Student: What is the target, and where is its site?

Tutor: It is a RelE/ParE family toxin from a Flavobacterium type II toxin-antitoxin system. The site spans several strands, neighbouring loops and part of a helix, mixing hydrophobic and charged side chains.

Student: Here is the target: MARRLIWSVESRNSRKNIFDYWNNRNKSKVYSRKQNLLFNTNLKIVVQLPELGKPTFRKDSKFIIISHFEIIYKITPDEIVVLDIWDTRQKPQDFPIK

And the starting nanobody, numbered sequentially: QVQLQESGGGLVQAGGSLRLSCAASGTISSIREAGWYRQAPGKERELVASIIRGRFPDYADSVKGRFTISRDNAKNTVYLQMNSLKPEDTAVYYCAVLVTIDDDGTPSNEYWGQGTQVTVSS

The two are predicted to dock like this:
Amino acid sequence: MARRLIWSVESRNSRKNIFDYWNNRNKSKVYSRKQNLLFNTNLKIVVQLPELGKPTFRKDSKFIIISHFEIIYKITPDEIVVLDIWDTRQKPQDFPIK
Amino acid sequence: QVQLQESGGGLVQAGGSLRLSCAASGTISSIREAGWYRQAPGKERELVASIIRGRFPDYADSVKGRFTISRDNAKNTVYLQMNSLKPEDTAVYYCAVLVTIDDDGTPSNEYWGQGTQVTVSS
Repeated sequence: MARRLIWSVESRNSRKNIFDYWNNRNKSKVYSRKQNLLFNTNLKIVVQLPELGKPTFRKDSKFIIISHFEIIYKITPDEIVVLDIWDTRQKPQDFPIK
Repeated sequence: QVQLQESGGGLVQAGGSLRLSCAASGTISSIREAGWYRQAPGKERELVASIIRGRFPDYADSVKGRFTISRDNAKNTVYLQMNSLKPEDTAVYYCAVLVTIDDDGTPSNEYWGQGTQVTVSS
């Protein structure tokens, strides 16, 4: 029926860093817990209808916007793989280019 | 409004190297994805390499191991390092970017460069 939802190592790290930022700023886990529930609810929809996401240059990848977060995911026959998550309310950090 | 300027194309012998640059200028907040396409005469344009948020490069099988896409976020510039060039790599190379106009969920805009010729002689 549905593809499995997989969070990549990179996306789990990004999610943790996002939650650490908001937990520290808010001195509470309430906001992060609510946002995580929102991620899970929307990603269940993505599992059912993966082509509703916004296009990328790659045919096998899409992104969605949830609140002020962007989630980029890859579509395979058996999986929806969350590649990364980005918080648009945090200032861009210097992103290392190797 | 975003403008893309490619540079670095030219004539090179087989086995040689070229580095293409694509500088983005204008009113942008961030580049979500950048890509290099190529089109040889009489052929369909094909995606050669793309990079999502500077971290997730992907390549066409025909260039994997020889080409490297990278990005300098401070300069809003995307690079394609092309090594071990073959005559089959001869094409016009186009830079493309997807950018976010603002942070409130507005759809991404797609922008394209004018292209730069790469010619690889035997």

Tutor: All structures and binding effects here are computed, not measured. Each mutant is built on the best design so far and compared with it.

Student: What does G35R/V97P do?

Tutor: It ranks far lower. The binder's Gly35 and Val97 originally graze target Phe57, and the mutant has no reliable placement. Arginine's bulk or proline's backbone constraint may disturb the fold.

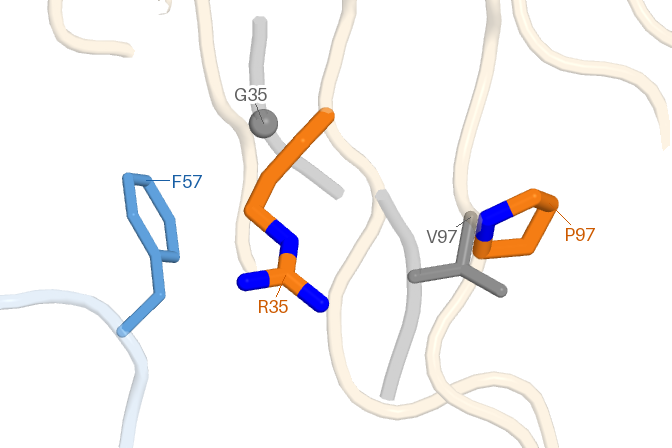
G35R/V97P near target Phe57, with old side chains gray, new ones orange and target residues blue. Dashes in these pictures mark polar contacts in a single prediction; the description keeps to bonds found in a majority of the models.

Student: And G54S/V97L?

Tutor: The ranking is about unchanged. Binder position 54 makes no lasting contact either way, and Leu97 only brushes target Phe57, as valine does.

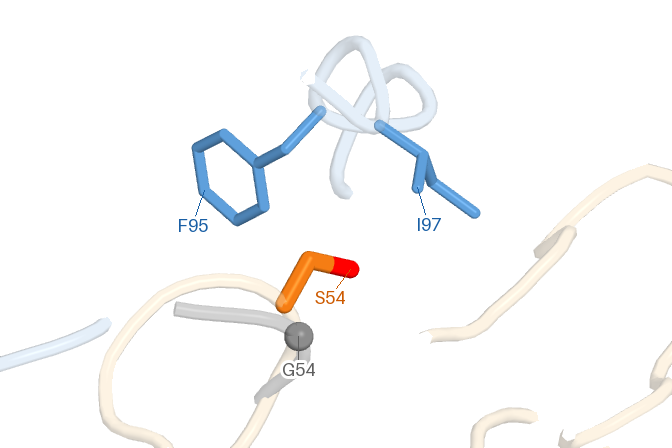
G54S with target Phe95 and Ile97.

Student: What about I51R/L98I?

Tutor: Predicted affinity is lower. Beforehand, binder Ile51 skims target Arg58, while Leu98 rests against target Thr56 and Phe57. The mutant's placement is uncertain, so contacts cannot explain the loss.

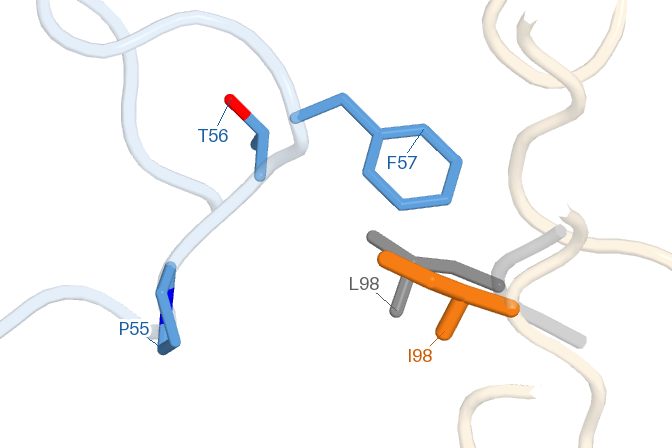
L98I with target Pro55, Thr56 and Phe57.

Student: How does R55D/E110W fare?

Tutor: The calculation strongly disfavors it and finds no dependable arrangement. Binder Arg55 originally forms a salt bridge with target Asp84, which aspartate could repel. Bulky tryptophan also replaces Glu110 against target Phe57, so either swap could be responsible.

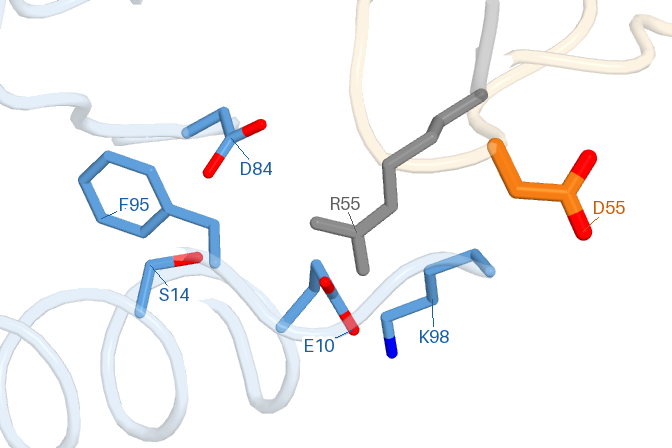
R55D with target Glu10, Asp84 and Lys98.

Student: What happens with S50T/P107D?

Tutor: It ranks about level. Binder Thr50 keeps serine's hydrogen bond to target Arg58 and adds contact with Phe57. Asp107 loses proline's faint contact with target Lys54.

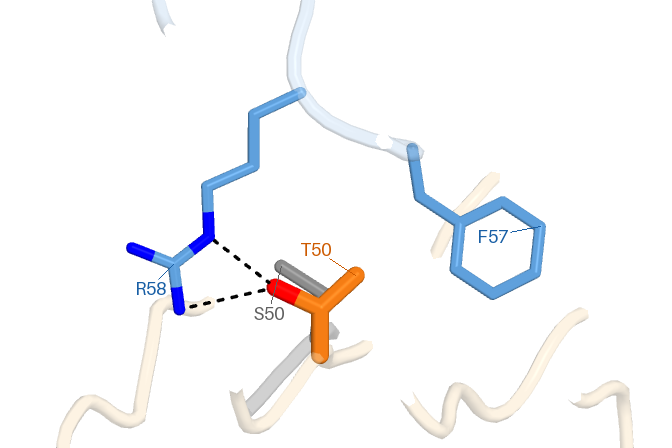
S50T with target Phe57 and Arg58.

Student: And R55W/D103E?

Tutor: Predicted affinity hardly moves. Binder Trp55 trades the salt bridge to target Asp84 for a hydrogen bond and lies against Trp86, Phe95 and Lys98, perhaps compensating. Glu103 loses aspartate's marginal contact with target Thr88.

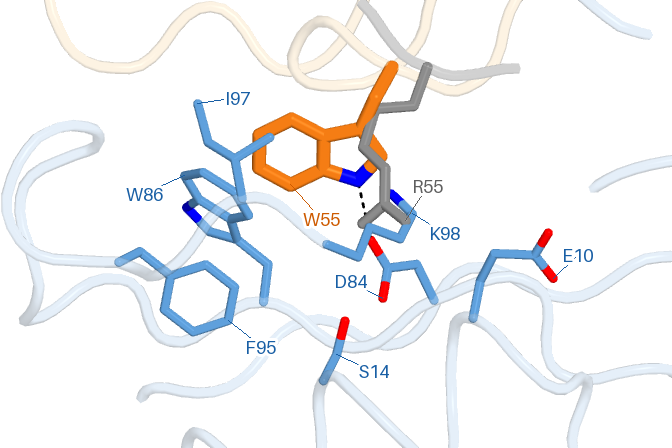
R55W with target Asp84, Trp86, Phe95 and Lys98.

Student: What does D103W/E110D give?

Tutor: No clear predicted gain or loss. The binder repositions, with Trp103 meeting target His68 instead of grazing Thr88, while the shorter Asp110 scarcely reaches target Phe57.

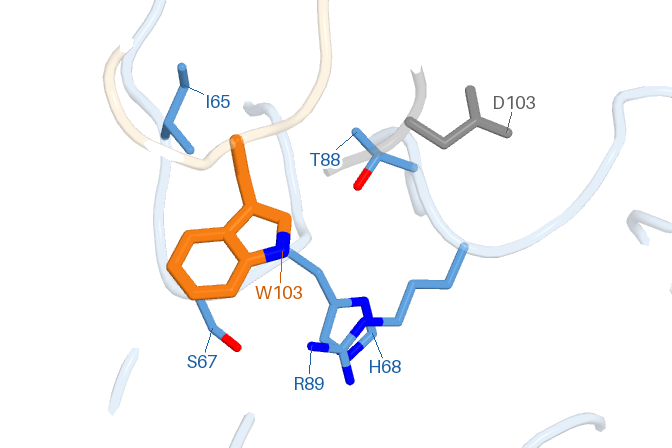
D103W with target His68 and Thr88, the old binder overlaid on the new pose.

Student: How about I52F/G54S?

Tutor: It ranks much the same. Binder Phe52 keeps isoleucine's contact with target Ile72 and exchanges Arg58 for Thr56 and Phe63, while Ser54 reaches target Ile97. Losses elsewhere, including binder Ser50's hydrogen bond to target Arg58, may offset this.

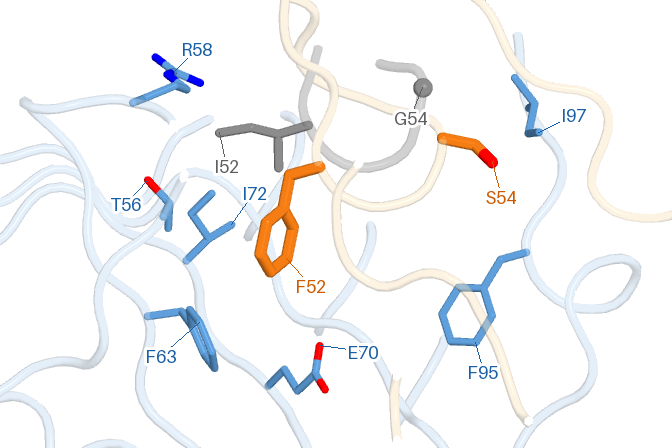
I52F/G54S with target Thr56, Phe63, Ile72 and Ile97.

Student: What about F56L/P107T?

Tutor: That brings a large predicted gain and becomes the best design so far. Binder Leu56 retains the backbone hydrogen bond to target Arg58 and the Asp84 contact, but leaves Glu10 for Ile72 and Leu83. Leucine plausibly fits this hydrophobic patch better than a rigid ring. Binder Leu47 also gains target Arg58, and binder Arg55 gains Trp86. Thr107 makes no lasting contact, though its contribution is not isolated.

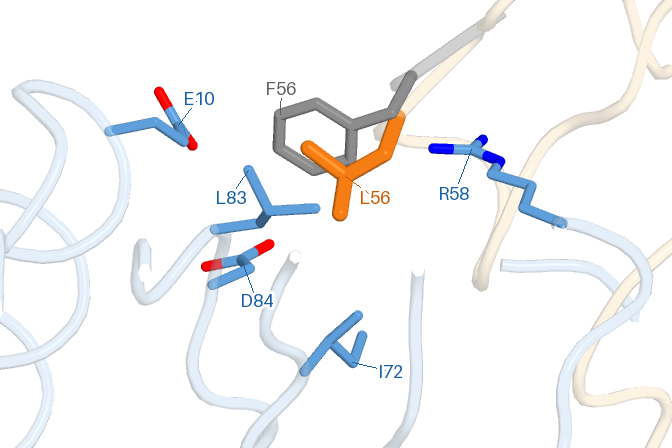
F56L with target Glu10, Arg58, Ile72, Leu83 and Asp84.

Student: On that design, what does S29F/R32N do?

Tutor: The modelled interface deteriorates sharply. Binder Arg32 lies against target Phe63 and forms a salt bridge with Glu70; short, neutral asparagine does neither. Position 29 stays off the target, so losing arginine is the likelier cause.

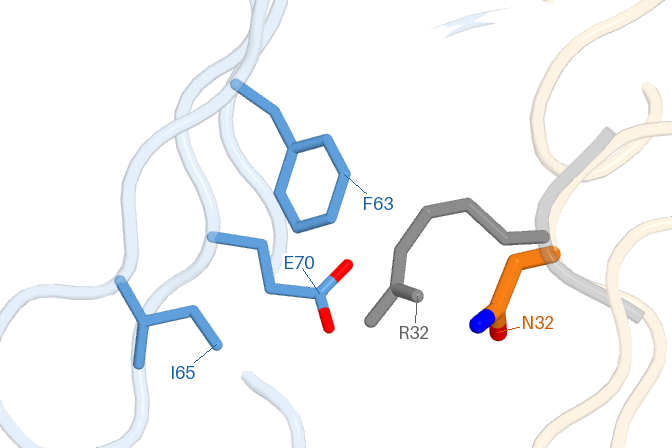
R32N with target Phe63, Ile65 and Glu70.

Student: And L56F/E110R?

Tutor: Predicted affinity is much lower. The binder shifts, and its restored Phe56 leaves target Ile72 and Leu83 for Glu10. Binder Arg110 still meets target Phe57. This supports leucine at 56, although the charge reversal at 110 may also matter.

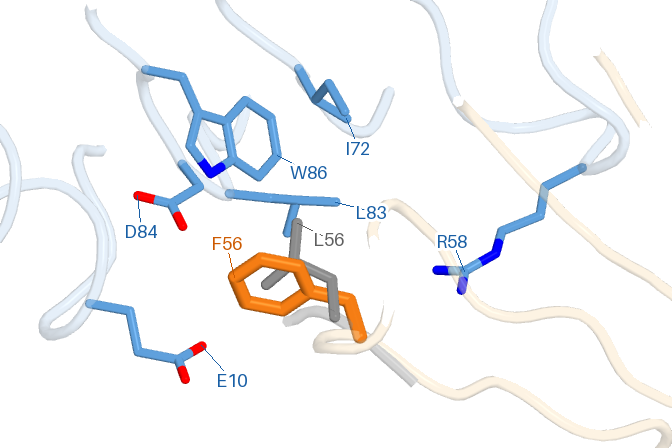
L56F with target Glu10, Ile72 and Leu83.

Student: How does P57A/D58Q compare?

Tutor: It ranks lower. Binder Gln58 touches target Arg58 as aspartate does, but Ala57 loses proline's slight contact with it. The hydrogen bonds to that arginine from binder Ser50 and the Leu56 backbone also disappear. Proline's rigidity or aspartate's negative charge may help organize this region.

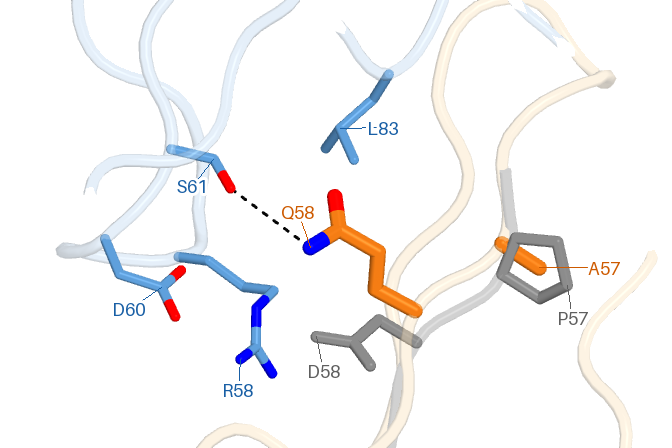
P57A/D58Q with target Arg58, Asp60 and Leu83.

Student: What happens with I52F/G105P?

Tutor: The modelled interface improves, making this the best design so far. Binder Phe52 gives up target Arg58, keeps Ile72 and adds Phe63 and Glu70. Pro105 settles against target Ile65, which glycine only grazes, and may stiffen CDR3. Since I52F/G54S ranks level on the starting design, phenylalanine cannot simply take the credit.

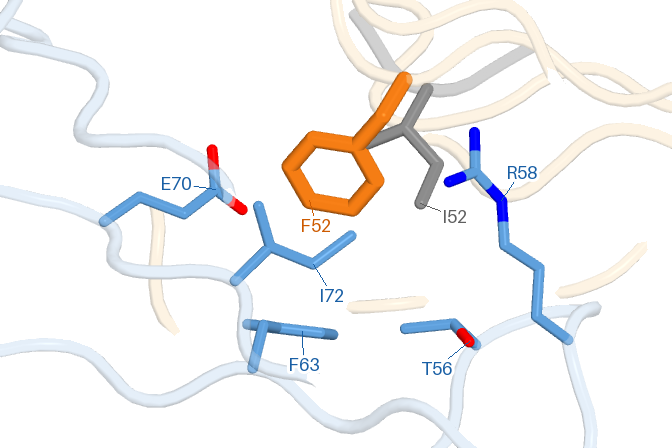
I52F with target Arg58, Phe63, Glu70 and Ile72.

Student: From there, what about R32H/I51P?

Tutor: A large predicted loss, with no trustworthy placement. Histidine is less suited than binder Arg32 to pairing with target Glu70. Binder Ile51 hardly meets the target, but proline there could distort the strand leading into CDR2.

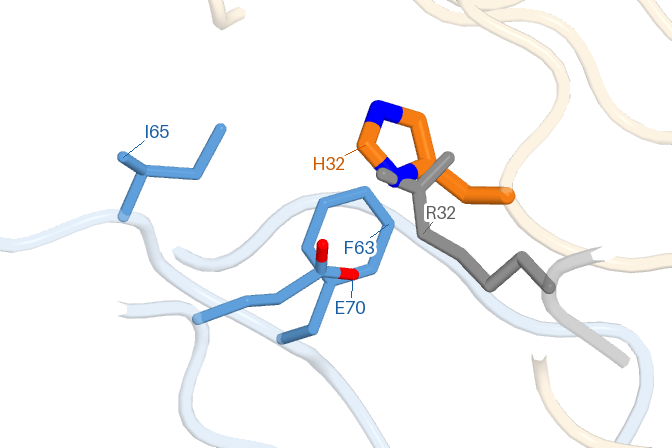
R32H with target Phe63, Ile65 and Glu70.

Student: And R32H/P105Q?

Tutor: It is disfavored by the calculation. Binder His32 still touches target Phe63 and Glu70, but a hydrogen bond replaces the salt bridge. Gln105 meets target Thr88 instead of Ile65. Losing either the charge pair or the hydrophobic contact could account for it.

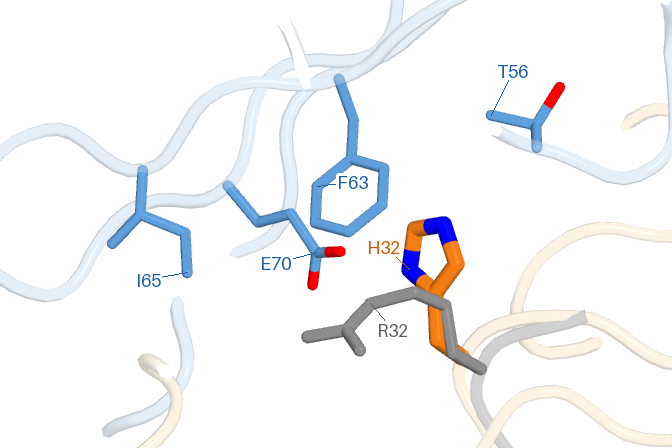
R32H with target Thr56, Phe63, Ile65 and Glu70.

Student: What does R32N/L98D do?

Tutor: It ranks far lower. Binder Asn32 again loses target Phe63 and Glu70. Asp98 loses leucine's contact with target Thr56 and puts a charge against Phe57, probably a poor match. Binder Tyr37 also loses that ring.

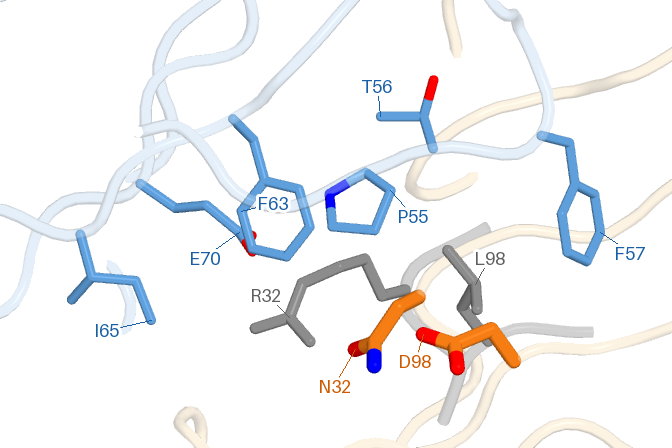
R32N/L98D with target Thr56, Phe57, Phe63 and Glu70.

Student: How about S50R/I51Y?

Tutor: Predicted affinity falls steeply, and the arrangement is uncertain. Binder Ser50 originally hydrogen-bonds to target Arg58, where another arginine could bring crowding and repulsion. Tyrosine replacing Ile51, which only skims that residue, might strain the fold.

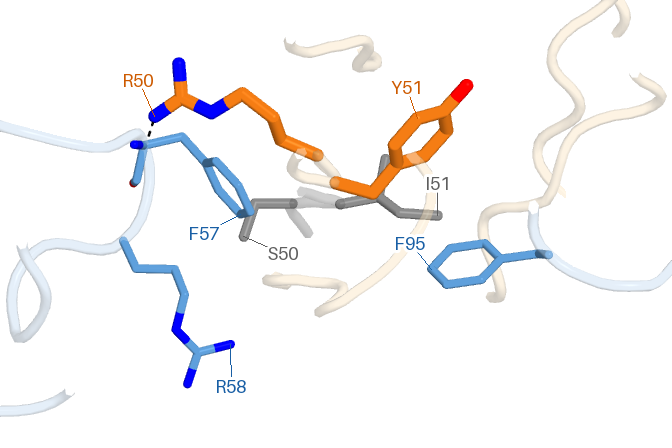
S50R/I51Y with target Phe57, Arg58 and Phe95.

Student: Which design is best overall?

Tutor: The one carrying I52F/F56L/G105P/P107T, which ranks far above the start and has a confidently modelled interface: QVQLQESGGGLVQAGGSLRLSCAASGTISSIREAGWYRQAPGKERELVASIFRGRLPDYADSVKGRFTISRDNAKNTVYLQMNSLKPEDTAVYYCAVLVTIDDDPTTSNEYWGQGTQVTVSS

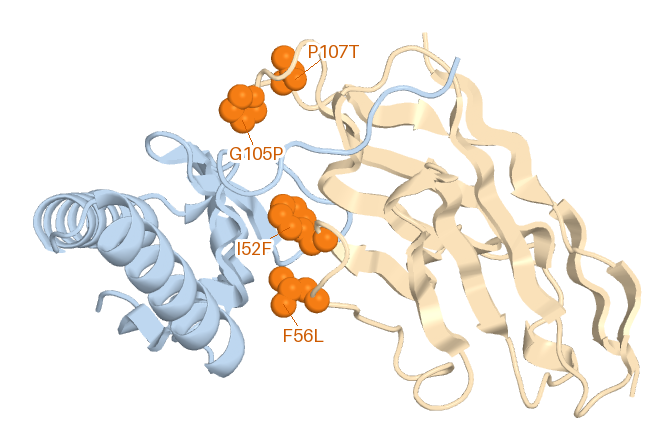
The final complex, target pale blue and binder pale orange, with side chains differing from the start as orange spheres.

Student: So what does this target want from a binder?

Tutor: The predictions favor surrounding target Phe57 with largely hydrophobic groups, including binder Tyr37, Leu47, Ala96 and Leu98, while binder Glu33 hydrogen-bonds to its backbone. Target Arg58 is met by a small hydroxyl at binder position 50, the backbone at 56, and the acidic Glu33 and Asp58.

Along the target's strands, they favor binder Leu56 against Leu83, and Phe52 together with Pro105 against Phe63, Ile72 and Ile65. Binder Arg32 and Arg53 pair with target Glu70, and binder Arg55 with Asp84, though tryptophan appears tolerated at 55.

They argue against shortening Arg32, replacing Ile51 or Leu98, or changing the binder's Pro57 and Asp58 together. Acid at 55, arginine at 35 or 50, and proline at 97 are also suspect. Because every swap comes paired with another, these individual preferences remain inferences.